Shaping an antibody Fv against a cupin domain-containing protein

A tryptophan set in a loop just after a histidine and a proline is the most distinctive residue of this site. Around it, the target, a cupin domain-containing protein, presents hydrophobic strand residues, an arginine and a loop rich in acidic side chains. The binder is an antibody Fv, numbered sequentially along VH and VL.

Target sequence: MKIFDYRDVKAEKAEEDAKGLSVRWLITRETGAENFAIRLFEMEPDGYSPLHSHPWAHEVFILEGEGVVFAGGLERKFKAGDVIFVPPNELHQFKNTGERVVKFLCLIPYTGKR

Starting binder: VH: EVQLVESGGGLVKPGGSLKLSCAASGFTVKFSDMSWVRQSPEKRLEWVAEVYGQDGFIYYPDTLTGRFTISRDNAKNTLYLEMTSLRSEDTAMYYCASKRTGVEYWGQGTLVTVSA VL: DIVMTQSPSSLAVSVGEKVTMSCRSSQSFLNLPNGGVLVAWFQQKPGQSPKMLIYWMSNRASGVPDRFTGSGSGTDFTLTISSVQAEDLAVYYCKQDYDGHTFGGGTKLEIK

This is the structural model for those sequences.
């Protein structure tokens, strides 16, 4: 069993096409996870993730802050406590439209191919 | 300016192996979706392998039976394709491509010829 | 596997003419989000590697002239060149990115 504070995991730049977005890879294959990775994202005010799609889903829990998500051709507001499912291959983007940092957990599957 | 330069192609006998390289500049391989695409002598384009950005997920088409392995060296900003058990059907121009926010950039390609 | 079928296989036109070429998928993409149709078009001039013209069905890549327009829905997608130039001599490929990546067989554009 492993227990550690998430702040002990180094924050990294998330993506080249993102703004004000960092990621901590909390639980991964290196931790011993076989099926899912757990990541913590922090997004500064006016920050955003890339507009993109990929063959895996996102399972998201918003811990702090508020903003909008573009997905399914629609822009929807989110706030702390919301859960968000982005299906595989759906174009999506998260934006921080609030005045505070948005913090969210994102689970992604390790898909069957290497 | 985005540049992708493939290398490592050549003439190989059936059953042989080859490792292709793609040197990237003007962007960071670690943060980009990277792929290999080949073009047969009949000019058909076929996606061969990809690795997604920082997530690191790897995908292959179902038609390739584990003979190809994509990898990257983020410190060298370089993408690789290792090909084993090569067949004459693998003869093609092999292109490296990057994709960011839907936009793709392709290299000049490196020719692989599999012939006895 | 999603099959992308292009037509015609080749055509010849004079400079200044309008050209329309089509790409048909074996499966409908209608359930994808609005603006999220993952269809792209590529131009391959003689002796060159493919270059992206259109991404996400209708967005022009950087530096692509306004005469190139992508459109479509469901299973039917088109690339239109409103006024062909001599430099447009190429083979044009469509690609879907929804389930794996599948290219069409190409449409060869020749200039009379």
């Amino acid at each position: 069993m492993k227990i550690f504070d998430y702040r002990d995991v180094k924050a990294e730049k998330a993506e080249e096409d993102a703004k004000g977005l960092s990621v901590r890879w909390l639980i991964t294959r290196e931790t011993g996870a076989e099926n899912f990775a757990i990541r913590l994202f922090e997004m500064e005010p006016d920050g955003y993730s890339p507009l993109h799609s990929h063959p895996w889903a996102h399972e998201v829990f918003i811990l702090e802050g508020e903003g909008v998500v573009f997905a399914g051709g629609l822009e929807r507001k989110f706030k702390a406590g919301d859960v968000i499912f982005v299906p595989p291959n759906e174009l999506h983007q998260f934006k921080n439209t609030g005045e505070r940092v948005v913090k969210f957990l994102c689970l992604i599957p390790y898909t069957g191919k290497r | 300016e985005v540049q992708l330069v493939e290398s490592g192609g050549g003439l190989v006998k059936p059953g042989g192996s080859l490792k292709l390289s793609c040197a990237a500049s003007g962007f960071t391989v670690k943060f980009s979706d990277m792929s290999w695409v080949r073009q047969s002598p009949e000019k058909r384009l076929e996606w061969v392998a990809e690795v997604y950005g920082q997530d690191g997920f790897i995908y292959y088409p179902d038609t390739l039976t584990g003979r190809f392995t994509i990898s990257r060296d983020n410190a060298k900003n370089t993408l690789y394709l290792e090909m084993t058990s090569l067949r004459s059907e693998d003869t093609a121009m092999y292109y490296c491509a990057s994709k960011r926010t839907g936009v793709e950039y392709w290299g000049q390609g490196t020719l692989v010829t599999v012939s006895a | 596997d999603i099959v992308m079928t292009q037509s015609p296989s080749s055509l010849a036109v004079s400079v200044g003419e309008k050209v329309t070429m089509s790409c048909r998928s074996s499966q409908s993409f209608l359930n994808l989000p609005n603006g999220g149709v993952l269809v792209a078009w590529f131009q391959q001039k003689p002796g060159q590697s493919p270059k992206m013209l259109i991404y996400w069905m209708s967005n022009r890549a950087s530096g692509v002239p306004d005469r190139f327009t992508g459109s479509g829905s469901g299973t039917d997608f088109t690339l239109t060149i409103s006024s062909v130039q001599a430099e447009d001599l190429a083979v044009y490929y469509c690609k879907q990115d929804y389930d794996g990546h599948t290219f069409g067989g190409g449409t060869k554009l020749e200039i009379k």

All structures and binding changes here come from a computer model's assessment of predicted interfaces, and none is measured.

At the outset, VH CDR-H2 surrounds that tryptophan, the target's W56. CDR-H1 and CDR-H3 meet the acidic loop from E12 to D17, while VL touches the target's L51 and N89 to L91. Each step makes one or more replacements in the baseline, the best design so far, and is compared with it.

What does VH Y52H do in CDR-H2?

Prediction: It is expected to hurt badly. The tyrosine lies against the target's H54, P55 and W56, and with histidine the model finds no reliable way to place the binder. A smaller, more polar ring probably covers this cluster of rings less well. The baseline stays.

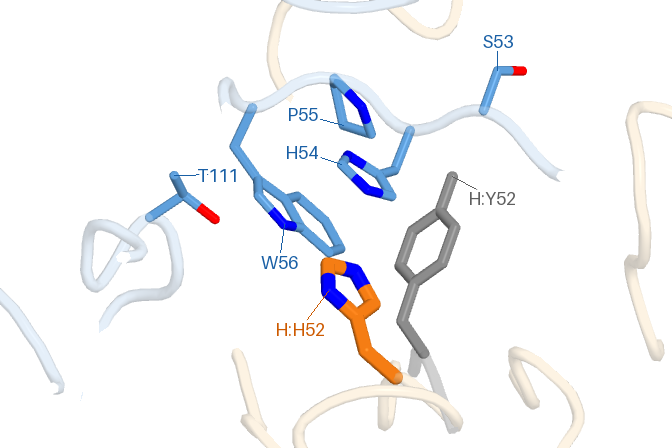
VH Y52H near the target's H54, P55 and W56, with the old side chain gray, the new one orange and target residues blue. Here and below, any dashes link polar atoms that lie close in one sampled model; a bond that most other predictions lack is treated as absent in the text.

How does VL Y98F fare in CDR-L3?

Prediction: Affinity is expected to stay about level. Both residues rest against the target's N89 and hydrogen bond to it through their backbone, so the tyrosine hydroxyl appears dispensable. The baseline keeps tyrosine.

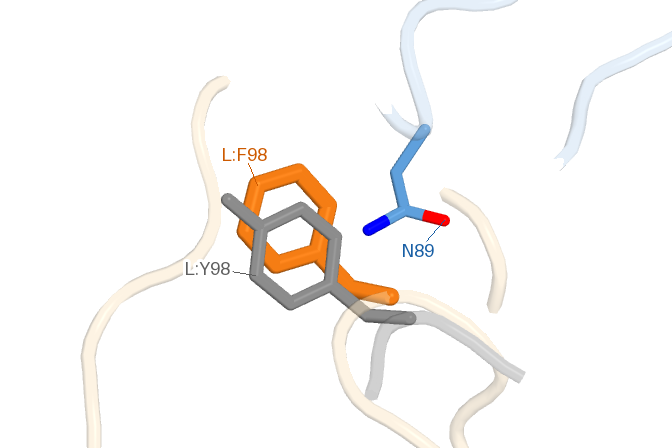
VL Y98F beside the target's N89.

What follows from VH D55L/F57W in CDR-H2?

Prediction: Computed affinity hardly moves. Leucine gives up the aspartate's salt bridge with the target's R39, but escapes the like charge of E15 and extends its contact from W56 to W25 and I108. Tryptophan keeps the phenylalanine's contacts with the target's W56 and I108 to Y110, adding T111. Gains and losses may cancel, and neither replacement is kept.

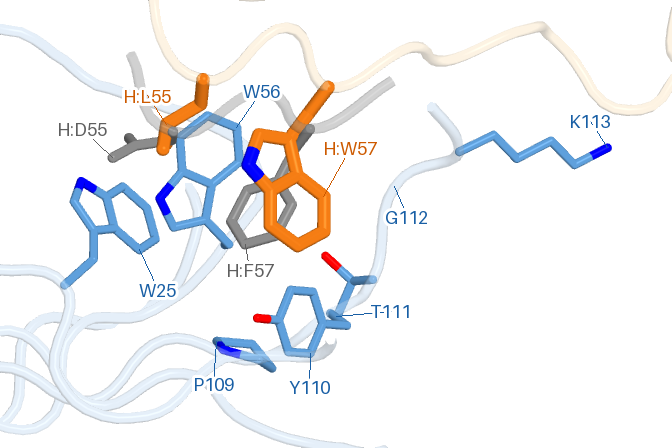
VH D55L/F57W among the target's W25, W56 and P109 to K113.

What about VH F31K/Y59Q?

Prediction: Predicted affinity is far lower, and the binder's placement becomes uncertain. In the baseline, F31 of CDR-H1 lies along the target's K13 to E16, while Y59 of CDR-H2 covers P55 and W56 and hydrogen bonds to T111. Flexible polar side chains may be poor substitutes for these rings, though either replacement could be responsible. Both are dropped.

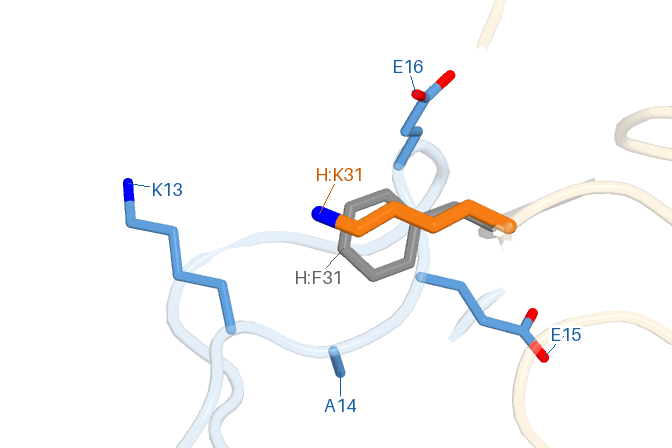
VH F31K beside the target's K13 to E16.

How does the interface respond to VH Y59S/VL L38G?

Prediction: The pair is expected to hurt severely, and no dependable complex emerges. Serine is too short to reproduce the tyrosine's reach across the target's P55, W56 and T111. VL L38, in CDR-L1, only grazes the target's S53, N89 and L91, but glycine could loosen its loop. The two effects cannot be separated, and the baseline stands.

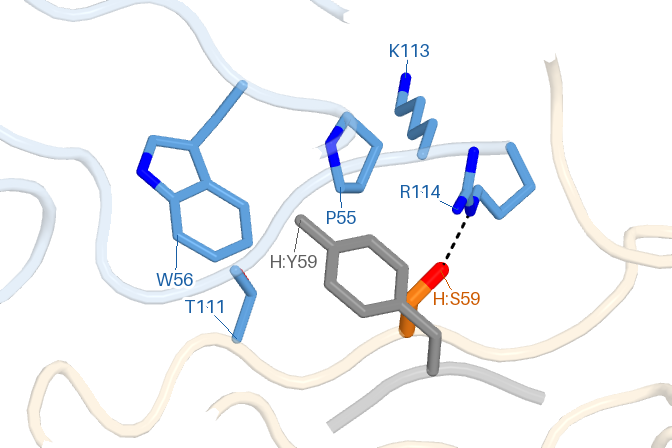
VH Y59S near the target's P55, W56 and T111.

What happens with VH F57M?

Prediction: It is expected to help. Methionine retains contact with the target's W56, I108 and P109 while letting go of Y110. Elsewhere, VH Y59 reaches the target's K113 and VL L38 settles against S53. A slimmer hydrophobic side chain may fit here more easily than a ring. This design becomes the baseline.

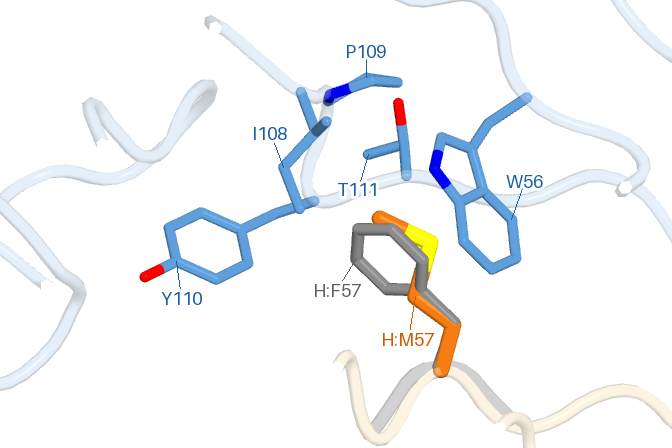
VH F57M beside the target's W56, I108, P109 and Y110.

Where does VH R100P/VL D97F lead?

Prediction: Predicted affinity falls sharply. The CDR-H3 arginine forms salt bridges with the target's E16 and D17, which proline merely brushes, and neighboring VH T101 loses its hold on D17 and L51. VL position 97, in CDR-L3, is marginal with either residue. Lost charge pairing is a plausible cause, despite new backbone hydrogen bonds to the acidic loop. Neither replacement is kept.

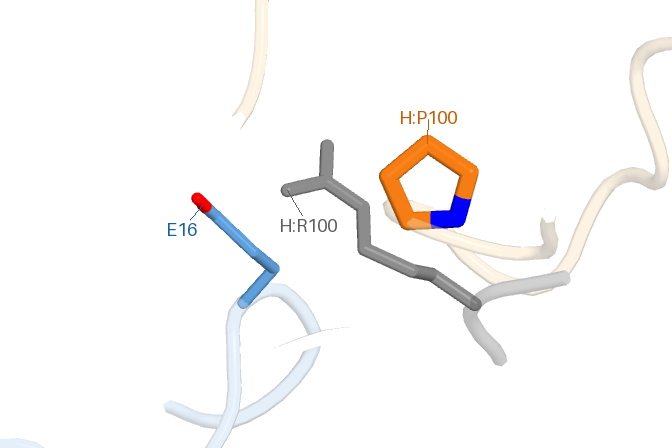
VH R100P near the target's E16, with the old binder superposed on the new pose.

What is the effect of VL N31D in CDR-L1?

Prediction: It is expected to hurt greatly, leaving the binder without a trustworthy position. The asparagine has no persistent contact with the target, so the contacts do not explain this result. The baseline is unchanged.

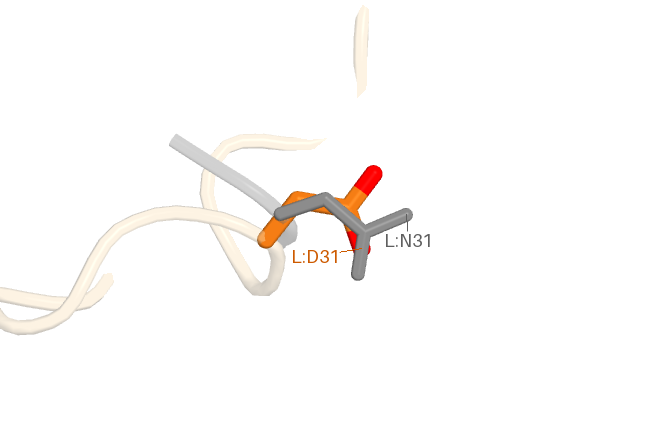
VL N31D, with no target residue close enough to be drawn.

How does VH M57L compare?

Prediction: Modelled affinity is much the same. Leucine still meets the target's W56 and I108, although the P109 contact goes, as does the salt bridge from VH R100 to E16. Either nonaromatic hydrophobic residue seems to suit this spot. Methionine stays.

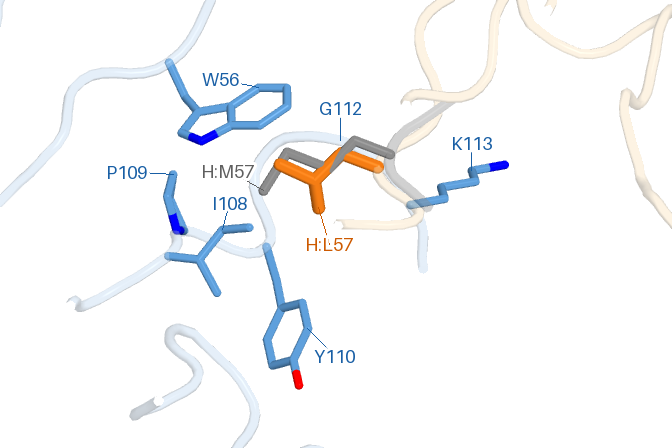
VH M57L beside the target's W56, I108 and P109.

What comes of VH Y59V/VL P33R?

Prediction: Predicted affinity is lower. The tyrosine spans the target's P55, W56 and G112 to R114, whereas valine reaches only K113. In CDR-L1, arginine turns the proline's contact with the target's E90 into a salt bridge and touches G72, but VL L38 leaves S53 and N89. The new charge pair apparently cannot offset the lost packing, and both replacements are set aside.

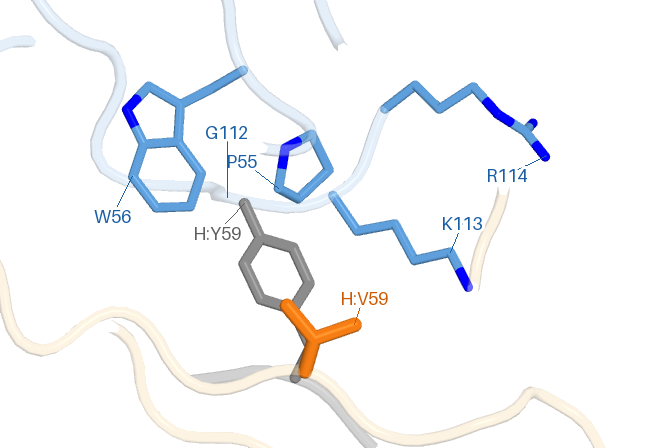
VH Y59V near the target's P55, W56 and G112 to R114.

What does VH D55E/VL G100P bring?

Prediction: Together they are expected to help. Glutamate keeps the salt bridge with the target's R39 and the contact with W56, and its longer chain also reaches W25 and I108, though E15 remains close. It thus combines the aspartate's charge with the packing seen for leucine. In CDR-L3, proline, like glycine, only skims the target's R114, but it might stiffen the loop. Credit cannot be assigned to either alone, and both enter the baseline.

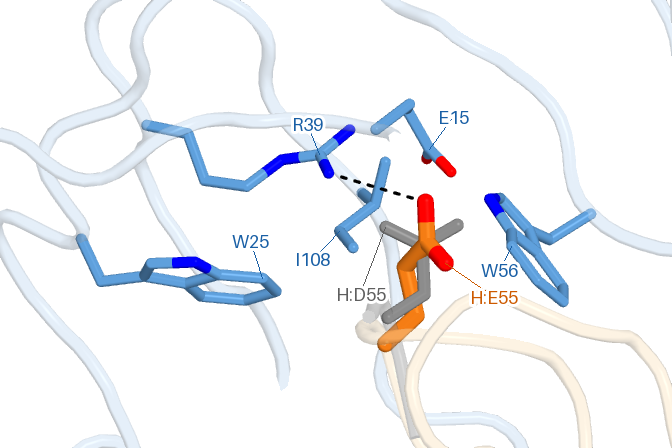
VH D55E among the target's E15, W25, R39, W56 and I108.

How does VH R100V/VL L38I turn out?

Prediction: This combination is expected to hurt. Valine cannot form the arginine's salt bridge with the target's D17, and isoleucine draws back from S53 and N89, where leucine sits snugly. Both losses may contribute, and new hydrogen bonds from VH Q54 and T101 do not appear to compensate. The baseline holds.

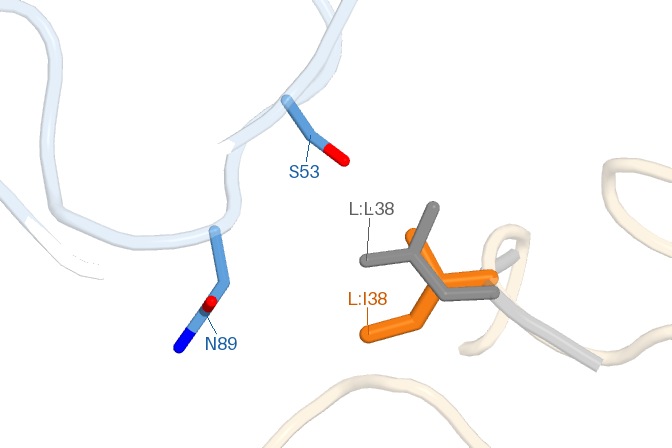
VL L38I beside the target's S53 and N89.

And VH Q54W/VL L38K?

Prediction: Computed affinity is much lower. In CDR-H2, tryptophan trades the glutamine's hydrogen bond to the target's E12 for contact with A14 and F41. Lysine hydrogen bonds to the target's S53 but loses the leucine's packing there and at N89. Bulk beside the acidic loop or charge in a hydrophobic spot could be the cause. Neither is carried forward.

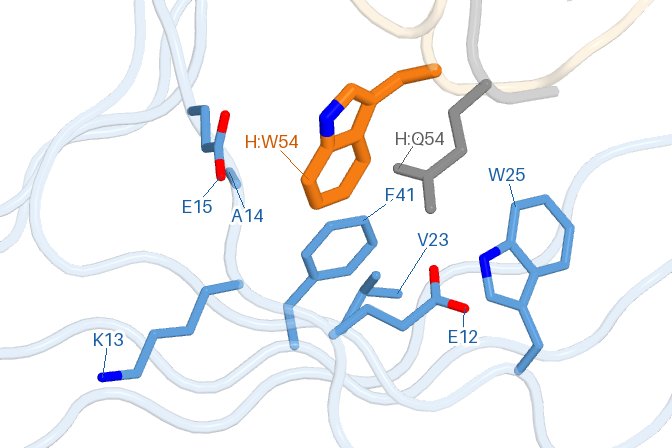
VH Q54W near the target's E12, A14 and F41.

What results from VH T28H/VL L32P?

Prediction: Little change in affinity is expected. In CDR-H1, histidine preserves the threonine's hydrogen bond to the target's E16 and adds some packing there. In CDR-L1, proline keeps the leucine's contact with the target's G72 but not G73. These look like small trades at the rim, and the baseline remains.

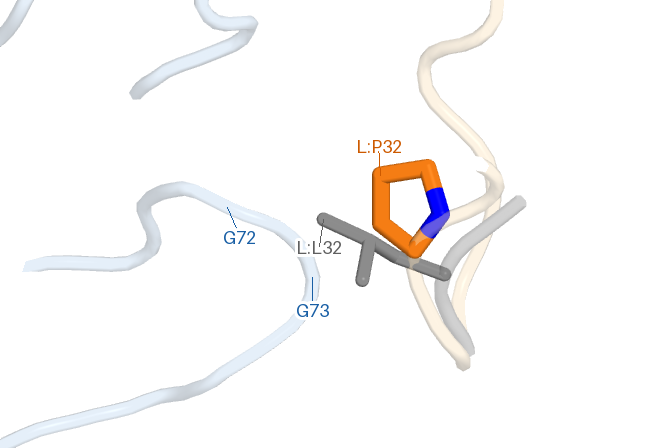
VL L32P beside the target's G72 and G73.

What does VL N34Y/M57T do?

Prediction: Predicted affinity is essentially unchanged. The CDR-L1 asparagine rests on the target's F70, while tyrosine only brushes G72 and G73. VL position 57, in CDR-L2, makes no lasting contact as methionine or threonine. Both side chains seem peripheral, and neither replacement is adopted.

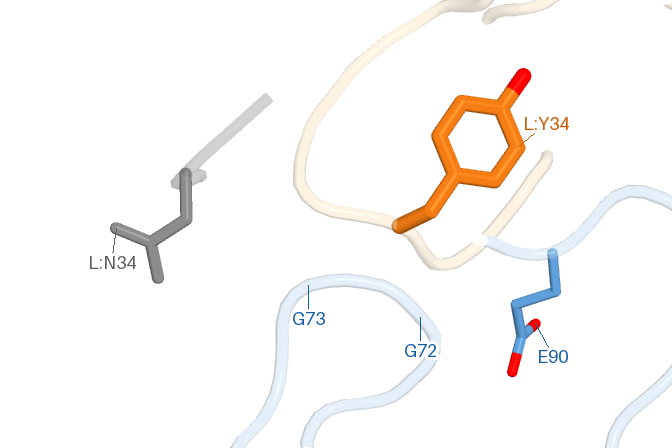
VL N34Y near the target's G72, G73 and E90, with the old binder superposed on the new pose.

How does VH F31V/Y52H fare?

Prediction: The pair is expected to hurt. Valine still lies along the target's A14 to E16, adding K13 and a backbone hydrogen bond with E16. Histidine keeps the target's W56 but loses H54 and P55. Since Y52H alone is also unfavorable on the starting design, it is the likelier cause. The baseline keeps both original residues.

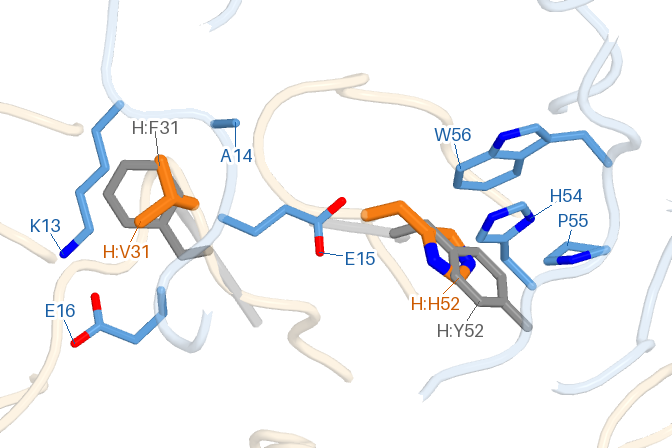
VH F31V/Y52H near the target's K13 to E16 and H54 to W56.

What happens with VL N31D/N34G?

Prediction: Predicted affinity is higher. Position 31 still has no stable target contact, glycine leaves the target's F70 and just grazes E90, and VL L32 releases G72 and G73. These contacts do not explain the gain. Glycine may let CDR-L1 adopt a shape that accommodates the aspartate, but the baseline has also changed since N31D was tried alone. Both replacements are kept.

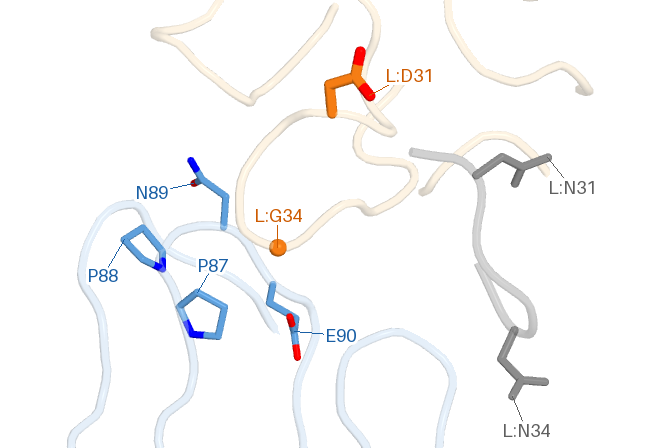
VL N31D/N34G near the target's P87 to E90, with the old binder superposed on the new pose.

This design is the best overall. It carries VH D55E/F57M and VL N31D/N34G/G100P, its interface is modelled with confidence, and its predicted affinity is far higher than at the start.

Final binder: VH: EVQLVESGGGLVKPGGSLKLSCAASGFTVKFSDMSWVRQSPEKRLEWVAEVYGQEGMIYYPDTLTGRFTISRDNAKNTLYLEMTSLRSEDTAMYYCASKRTGVEYWGQGTLVTVSA VL: DIVMTQSPSSLAVSVGEKVTMSCRSSQSFLDLPGGGVLVAWFQQKPGQSPKMLIYWMSNRASGVPDRFTGSGSGTDFTLTISSVQAEDLAVYYCKQDYDPHTFGGGTKLEIK

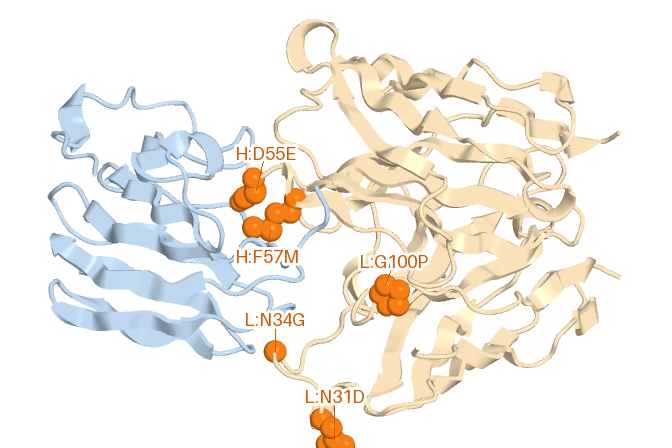
The whole final complex, with the target pale blue, the binder pale orange and side chains that differ from the start as orange spheres.

For this target, the predictions favor a CDR-H2 fitted closely around the target's W56. That means tyrosine at VH 52 over H54 and P55, methionine or leucine at VH 57 against I108, and, on evidence from paired replacements, tyrosine at VH 59 toward T111 and glutamate at VH 55 reaching both R39 and W25.

Along the target's acidic loop, the favored designs keep arginine at VH 100 for E16 and D17, glutamine at VH 54 for E12, and phenylalanine at VH 31. In VL, they keep leucine at 38 against the target's S53 and N89, while either tyrosine or phenylalanine serves at 98. Aspartate at VL 31 is favored only in the design that also has glycine at VL 34.

The predictions argue against histidine at VH 52 and, less directly, against shrinking VH 59, removing the charge at VH 100, or combining a bulky VH 54 with a charged VL 38.